The target is a short chain dehydrogenase from Kingella potus.

Target sequence: MLVIIGGSGMLFAASQTLTEHSQTQVLLCGRQQARYQAILTAFEHAEFFPFDFSQAKSYAALAEKLNQQTQPISLLAWIHSPYYPHLLKLLDEIKPLLKKAYLVKGTSSNPLPQALMNDFPLTVIQLGKHTSENRWLTHQEISQQVLEAVAGKQAV

Starting nanobody, numbered sequentially along the chain: QVQLQESGGGLVQAGGSLRLSCAASGNTSRIFRTGWYRQAPGKEREFVAGILGFGSTDYADSVKGRFTISRDNAKNTVYLQMNSLKPEDTAVYYCAVNLSWGEFRSEDADYWGQGTQVTVSS

Backbone model:
């Protein structure tokens, strides 16, 4: 199962591509189902889950849903950095099922809690400026960077 | 269901060039990544180059600067331009596709072509 948190905004193109090319179910987490409607309509393996990243109870409800799974979980998250402690608790509660996590991190984000860095199979996707034009990235360029990181490189 | 057909292999002298083609047919909209791999006699199959559906490319260190992977979406064909060929490039070249995102390993490709022989004479 792929779980996407914060995928309806700047990561929407990434969410759409990852859902299209997933062999497993995709859980699209957010406050507004309508923001995911194009993906939900196009792909039967996509499901919406009501989620507010600012509310600890949303993480608890998500953990309860995910612990009903018997298959591995991959997670992609774009979360405002004050709420990283809630993400830490979620990852700890699903740890036996967690295959891989990807956390998108902005330039002004708070530092990661040490436990997130050390205790989980976590890859940080650090957003930055456009390398040749010294400007901020567009939403499409951000989604492309996320896709490149999640798609991986050829393993040796 | 995807079918792959390689072409463009042959015999070439060292320093020469070849262009390989991988034509895809069937449910080609499902393709996430196309890769080129090669296998020399008595060796393990190794990665050469890969291209994602949105155009990002990756290369093995041994071919960087000499080989270029590209795609023609209208023809559902991926190309491998091989320049400055060396005798050690001699192998059967395979194209393969992944339908899903993730970490790519040669054993995890969903569909394989039959291969095309490339022979580089000294």
């Amino acid at each position: 199962m792929l779980v996407i948190i914060g995928g309806s905004g700047m990561l929407f193109a990434a969410s759409q591509t990852l859902t299209e090319h997933s062999q497993t179910q995709v859980l699209l987490c957010g406050r507004q189902q309508a923001r995911y409607q194009a993906i939900l309509t196009a792909f039967e393996h996509a499901e919406f889950f009501p989620f507010d990243f600012s509310q600890a109870k949303s993480y608890a409800a998500l953990a309860e849903k995910l612990n009903q799974q018997t298959q591995p979980i991959s997670l992609l998250a774009w979360i405002h950095s004050p709420y990283y402690p809630h993400l830490l608790k979620l990852l700890d509660e699903i740890k036996p099922l967690l295959k891989k996590a990807y956390l998108v991190k902005g330039t002004s984000s708070n530092p990661l809690p040490q436990a997130l860095m050390n205790d989980f199979p976590l890859t940080v996707i650090q957003l930055g400026k456009h390398t040749s034009e010294n400007r901020w990235l567009t939403h499409q360029e951000i989604s492309q960077q996320v896709l490149e990181a999640v798609a991986g490189k050829q393993a040796v | 269901q995807v079918q792959l057909q390689e072409s463009g292999g042959g015999l070439v002298q060292a320093g020469g060039s070849l262009r390989l083609s991988c034509a895809a047919s069937g449910n080609t909209s499902r393709i996430f990544r196309t890769g080129w791999y090669r296998q020399a006699p008595g060796k393990e199959r190794e990665f050469v180059a890969g291209i994602l559906g949105f155009g990002s490319t990756d290369y093995a260190d041994s071919v960087k600067g000499r080989f270029t992977i590209s795609r023609d979406n209208a023809k559902n064909t991926v190309y491998l331009q091989m320049n400055s060929l060396k005798p050690e490039d001699t192998a059967v070249y395979y194209c393969a596709v992944n339908l899903s995102w993730g970490e790519f390993r040669s054993e995890d490709a969903d569909y394989w072509g039959q291969g095309t022989q490339v022979t580089v004479s000294s």

All structures and effects described here come from a prediction model rather than measurement, and real binding may differ.

## Candidate 1

With R33I, W101F and R105Y, predicted binding is weaker. In the parent sequence, Arg33 hydrogen-bonds to target Gln154 and Arg105 rests on target Ala155. Trp101, in CDR3, lies against the target's Leu2, Leu18, His21 and Val150 and hydrogen-bonds to the Leu18 backbone. Phenylalanine is smaller and cannot donate that bond, a plausible cost, although the model finds no reliable pose to inspect.

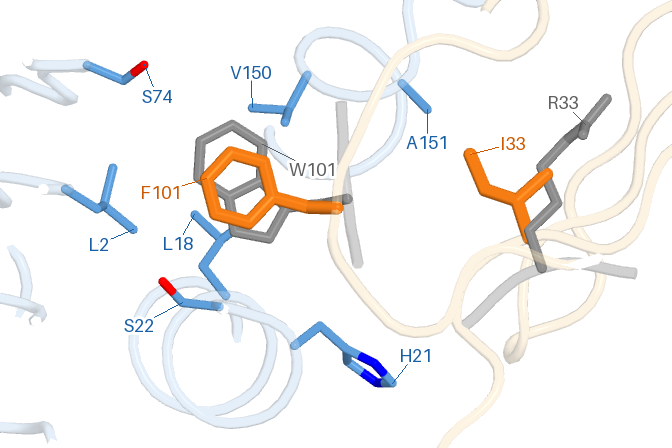
W101F and R33I near target Leu2, Leu18, His21 and Val150, with old side chains gray, new ones orange and target residues blue. Only one of the repeated predictions is pictured each time, with dashes for its possible hydrogen bonds; a bond that most other predictions lack is treated as absent in the text.

## Candidate 2

D58S, S100P and F104Y bring a large predicted loss and no dependable pose. The binder's Asp58 is peripheral, but its Ser100 hydrogen-bonds to target Gln23 and the His21 backbone, and its Phe104 covers target Ala151. Proline removes a hydroxyl and constrains CDR3, while tyrosine adds a hydroxyl near a nonpolar contact. Either could be responsible.

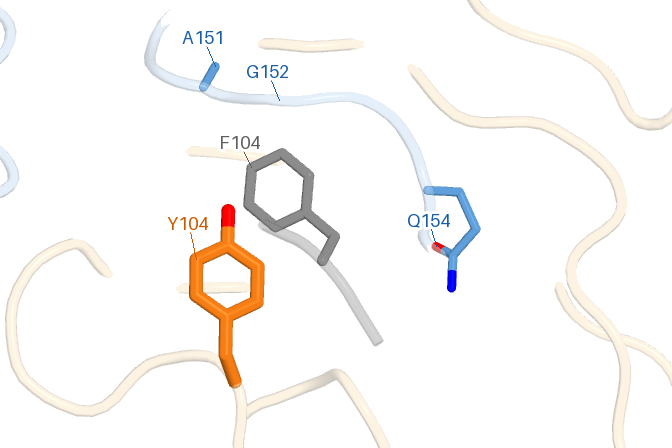
F104Y overlaid on the parent pose, by target Ala151, Gly152 and Gln154.

## Candidate 3

The replacements F54D, N98R and S100T make binding much less likely, by the model, which cannot place the nanobody confidently. Phe54 in CDR2 normally lies along a target helix at Gln144, Leu147 and Glu148. Aspartate would give up that packing and bring a negative charge near the glutamate. The binder's Asn98 has no stable contact to lose, and threonine keeps the hydroxyl at 100, so I suspect F54D most.

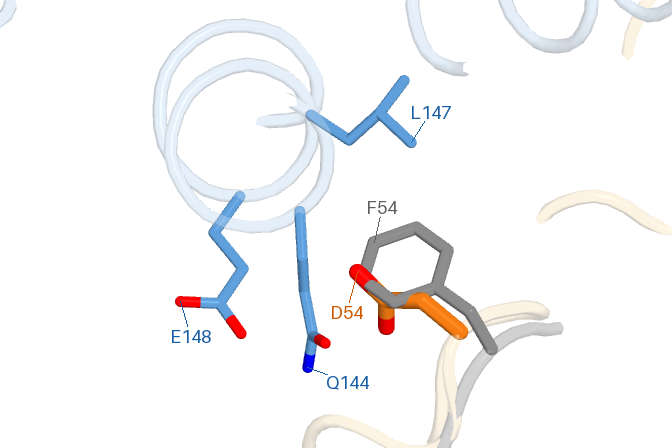
F54D overlaid on the parent pose, by target Gln144, Leu147 and Glu148.

## Candidate 4

Changing CDR1 with S29L, R30S and I31V gives a far poorer predicted binder, without a trustworthy pose. The binder's Ser29 and Ile31 only graze the target around His21, and Arg30 bonds to that histidine through its backbone, which serine also has. These contacts do not explain the result.

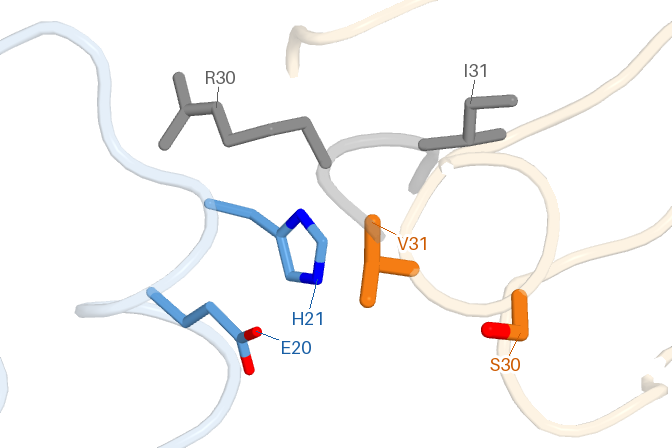
R30S and I31V overlaid on the parent pose, near target Glu20 and His21.

## Candidate 5

G53F and F54D together strongly impair predicted binding. The binder's Gly53 has no persistent contact, while its neighbor again gives up the ring that covers target Leu147. No convincing pose emerges. Sharing F54D with candidate 3 adds to the suspicion of aspartate, but tells us little about position 53.

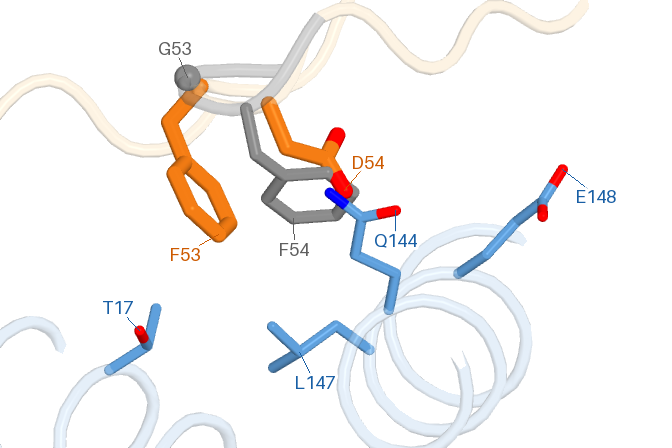
F54D and G53F near target Thr17, Gln144, Leu147 and Glu148.

## Candidate 6

R33L, L99T and R105Y yield a predicted gain. The binder's Tyr105 packs against target Gln154 and hydrogen-bonds to it, whereas arginine lay on Ala155. Leu33 gives up its predecessor's bond to Gln154 and just brushes target Ala151, and Thr99 keeps the backbone bond to target His21.

Elsewhere, the binder's Arg30 gains a salt bridge to target Glu20, and Leu52 reaches target Glu148. Framework Tyr37 lets go of Gln154, and the binder's Phe32 leaves Ala151. With so much shifting, no single replacement earns the credit. All three carry forward in the new parent sequence.

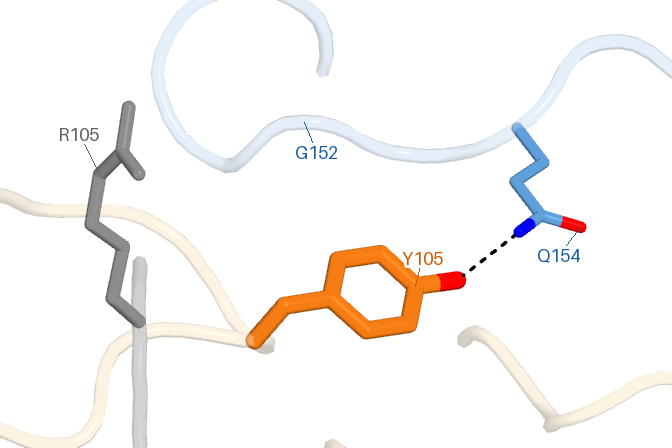
R105Y by target Gly152 and Gln154, with the old binder overlaid on the new pose.

## Candidate 7

Predicted binding is much weaker with S100I and Y105F, and the pose becomes uncertain. Each replacement removes a hydroxyl from a hydrogen-bonding CDR3 residue: Ser100 pairs with target Gln23, and Tyr105 with target Gln154. Those losses may matter, as may isoleucine's branching close to the backbone.

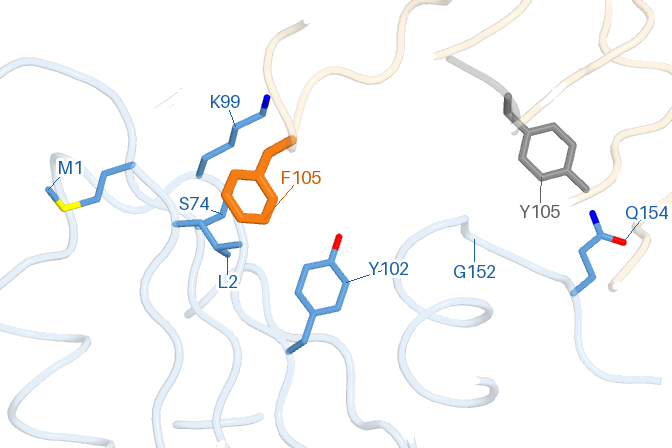
Y105F overlaid on the parent pose, with target Tyr102, Gly152 and Gln154 among the residues drawn.

## Candidate 8

Combining G53F and S100Y makes a better predicted binder. Where glycine offered no side chain, the binder's Phe53 now packs against target Thr17 and Leu147, while its Phe32 withdraws from Thr17. Tyr100 still leans on target Gln23 but without serine's hydrogen bond, and the binder's Arg30 adds a bond to the target's Glu20 backbone. Covering more nonpolar helix surface is the likeliest benefit, though the replacements are not separated. Both enter the parent sequence.

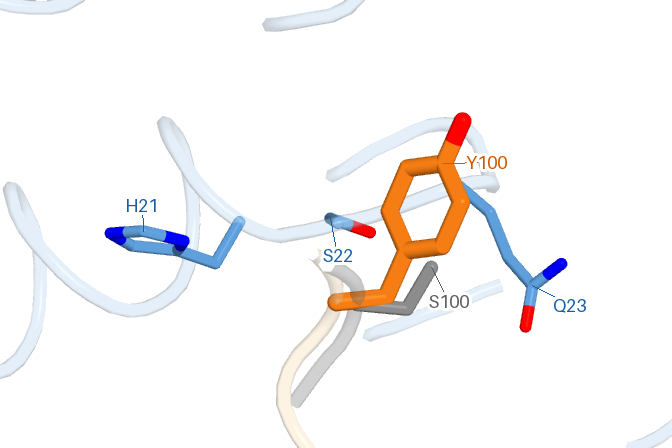
S100Y beside target His21, Ser22 and Gln23.

## Candidate 9

F32Y, F54D and Y100E leave the nanobody far less likely to bind, by the model, with no settled pose. The binder's Phe32 sits against target His21 and Leu147, where an added hydroxyl may fit badly. The other replacements trade rings for carboxylates beside target Glu148 and Gln23. F54D accompanies a large loss again, even with Phe53 next door.

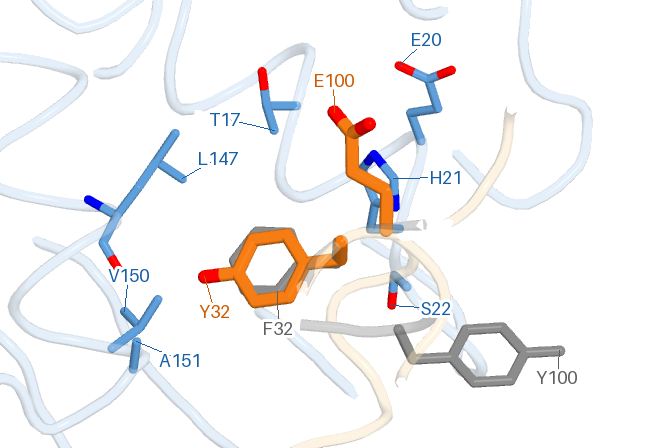
Y100E and F32Y overlaid on the parent pose, near target His21, Ser22 and Leu147.

## Candidate 10

A large predicted loss follows S56R, W101Y and E103M, and no pose is reliable. The binder's Ser56 hydrogen-bonds to target Glu148 and Lys153, and arginine would put bulk and positive charge beside that lysine. Tyrosine probably cannot fill Trp101's site, which now includes target Ser22 and Ser74. The binder's Glu103 simply rests on target Ala151, so methionine's effect is harder to judge.

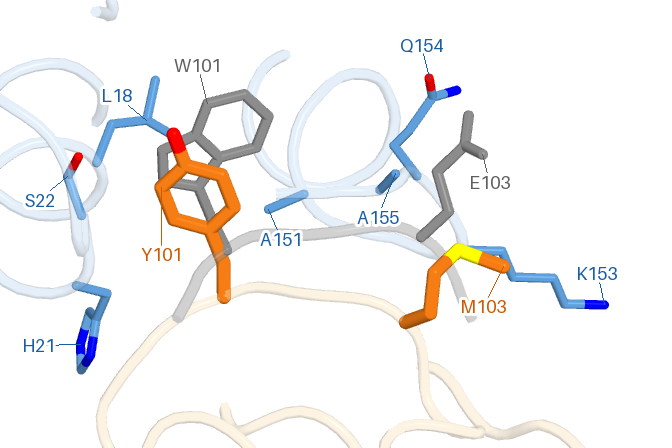
W101Y and E103M near target Leu18, His21, Ser22 and Ala151.

## Candidate 11

R30N, G102M and E103I are predicted to impair binding severely, although a pose survives. The binder's Asn30 keeps the backbone bond to target His21 but loses arginine's salt bridge and hydrogen bond to Glu20. Met102 hardly touches the target, much like glycine, Ile103 takes over the packing on target Ala151, and the binder's Phe32 regains target Thr17. The contacts leave so large a drop unexplained, though replacing glycine could strain CDR3.

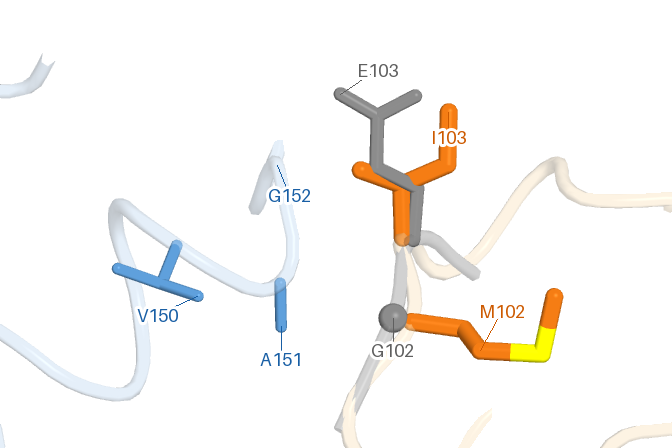
E103I and G102M beside target Val150, Ala151 and Gly152.

## Candidate 12

With R30S, N98K and Y100S, predicted binding is stronger. The binder's Ser100 recovers its hydrogen bond to target Gln23, while Lys98, like asparagine, makes no lasting contact. Ser30 keeps the backbone bond to target His21 and gives up the links to Glu20. That salt bridge is evidently dispensable, which points suspicion toward the other replacements in candidates 4 and 11. This becomes the parent sequence.

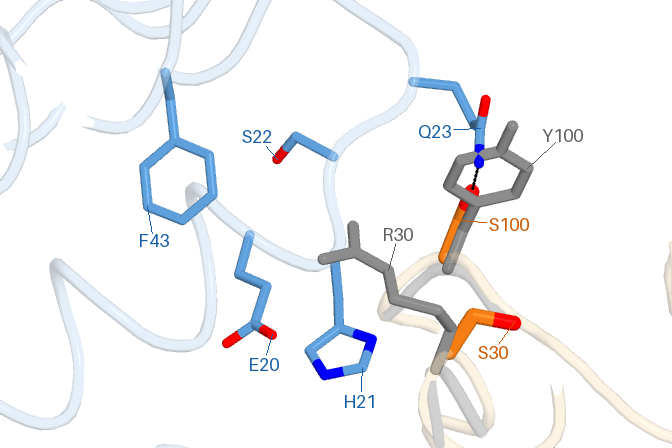
Y100S and R30S near target Glu20, His21, Ser22 and Gln23.

## Candidate 13

F32T, T57M and G102V produce a much poorer predicted binder that the model cannot place. Threonine lacks the ring that the binder's Phe32 lays on target His21, and valine may restrict CDR3 where Gly102 skims target Val150 and Ala151. The binder's Thr57 bonds to target Lys153 through its backbone, which methionine could in principle preserve.

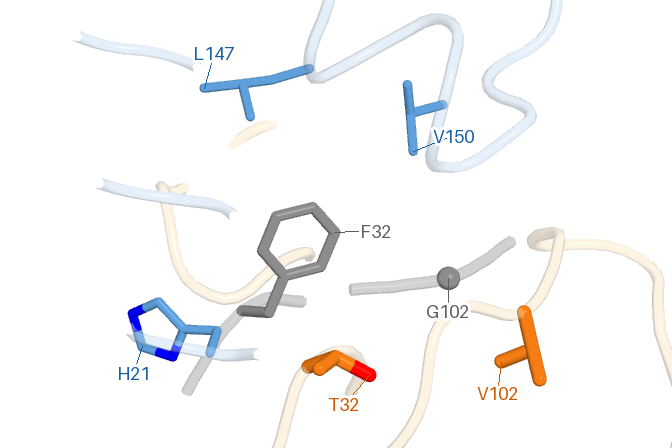
F32T and G102V near target His21, Leu147 and Val150.

## Candidate 14

Predicted binding falls sharply with F32P, D58N and W101L, leaving no credible pose. Both aromatic side chains that meet target His21 disappear, and leucine probably underfills the tryptophan's site. The binder's Asp58, which now lies against target Lys153 and bonds to the Gln154 backbone, also loses a charge that complements the lysine.

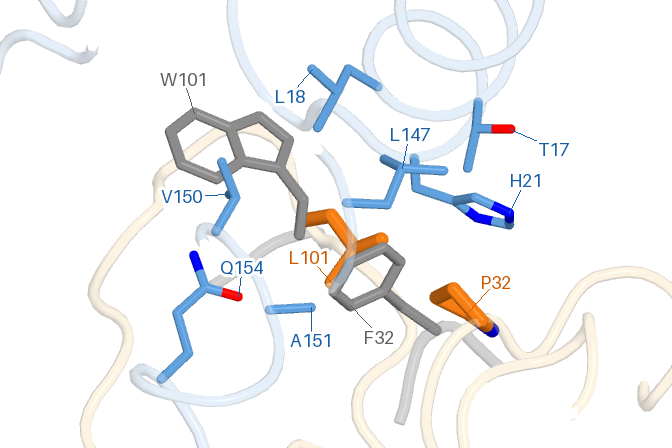
W101L and F32P near target Leu18, His21, Leu147 and Val150.

## Candidate 15

By the model, S29L, F53G and S56N make binding far less likely and the pose unreliable. Glycine removes Phe53's packing on target Thr17 and Leu147, but earlier parents hold a pose without it. Asparagine may be too long to reproduce Ser56's bonds to target Glu148 and Lys153. S29L, at the binder's fringe, also appears in candidate 4 and remains a suspect.

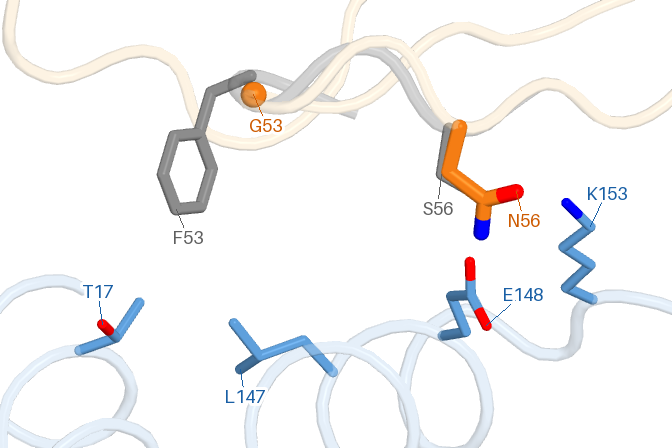
S56N and F53G overlaid on the parent pose, by target Thr17, Leu147, Glu148 and Lys153.

## Candidate 16

F32M, S56D and T57L cause a steep predicted loss, with no well-defined pose. Methionine keeps binder position 32 nonpolar but offers target His21 no ring. Aspartate at 56 might suit target Lys153, yet would probably repel Glu148. Leucine at 57 could disturb the adjoining backbone bond to Lys153.

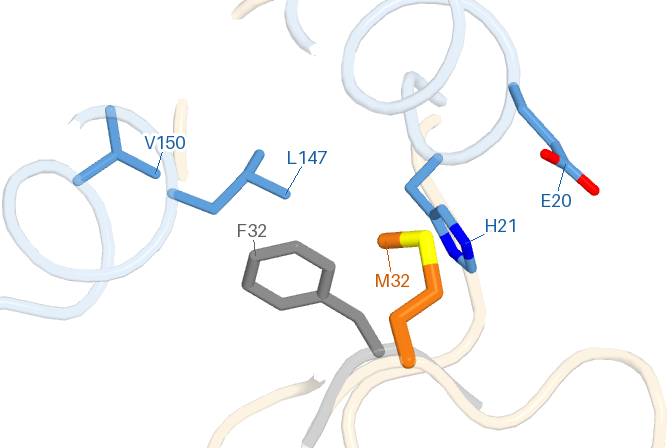
F32M overlaid on the parent pose, near target Glu20, His21, Leu147 and Val150.

## Candidate 17

F32G, F104Y and Y105D greatly weaken predicted binding, and the placement is again uncertain. Glycine removes the binder's ring from target His21. Tyrosine alters Phe104, which packs against target Ala151 and pairs with its backbone. The binder's Tyr105 now only grazes target Gly152 and Gln154, so aspartate there sacrifices little direct contact.

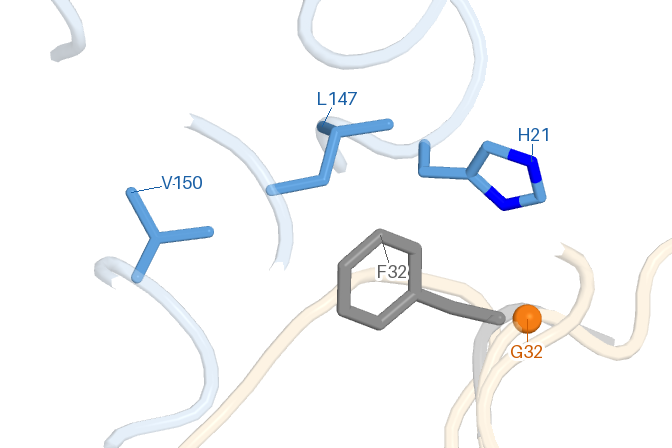
F32G overlaid on the parent pose, near target His21, Leu147 and Val150.

## Candidate 18

The combination T57E, E103Q and F104R is a far poorer predicted binder, lacking any secure pose. Arginine brings charge to Phe104's nonpolar contact with target Ala151, while glutamine is a milder change for Glu103, which touches the same alanine. Glutamate at binder position 57 could attract target Lys153, but any benefit is outweighed.

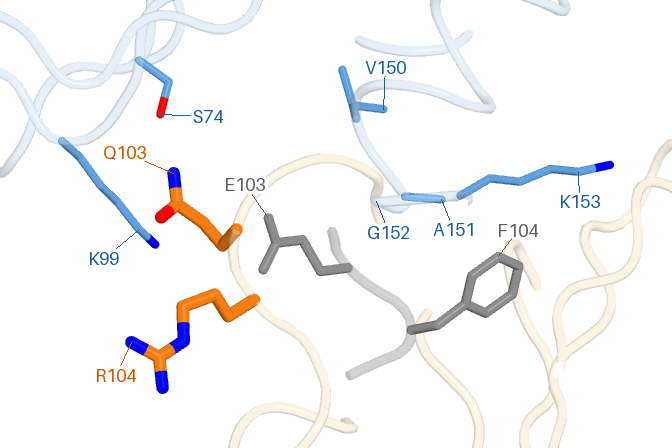
F104R and E103Q overlaid on the parent pose, near target Val150, Ala151, Gly152 and Lys153.

## What the predictions favor

Candidate 12 is the best design, with a confidently modelled interface and far stronger predicted binding than the start. It carries R30S, R33L, G53F, N98K, L99T and R105Y.

Final sequence: QVQLQESGGGLVQAGGSLRLSCAASGNTSSIFLTGWYRQAPGKEREFVAGILFFGSTDYADSVKGRFTISRDNAKNTVYLQMNSLKPEDTAVYYCAVKTSWGEFYSEDADYWGQGTQVTVSS

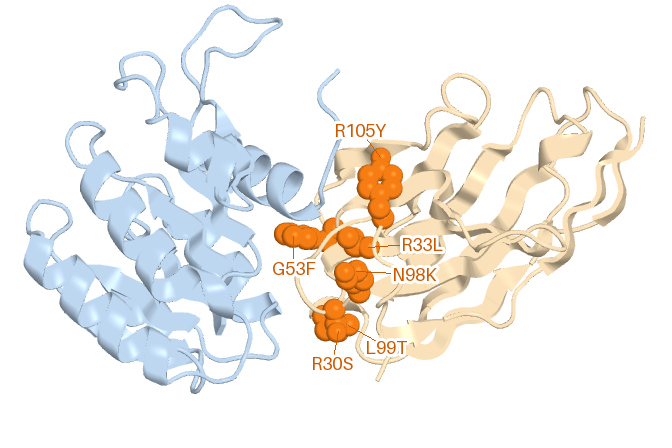
The final complex, with the target pale blue, the binder pale orange and side chains that differ from the start as orange spheres.

The predictions favor aromatic side chains over the target's two helices. The binder's Trp101 fills the site around target Leu2, Leu18, His21 and Val150, and Phe32 also meets His21. Phe53 and Phe54 flank target Leu147, with Leu52 and Phe104 covering target Ala151.

Around these, polar contacts hold the edges. The binder's Ser56 bridges target Glu148 and Lys153, Asp58 lies against Lys153, and Ser100 bonds to target Gln23, where tyrosine is also tolerated. Binder positions 30, 57 and 99 bond through their backbones, and the salt bridge to target Glu20 appears unnecessary.

The model argues against acid at binder position 54, smaller rings or aliphatic residues at 101, and replacing Phe32, Ser56, Gly102 or Phe104. Proline, threonine, isoleucine and glutamate at 100 also appear only in predicted losses. Since every candidate combines replacements, each of these preferences remains an inference.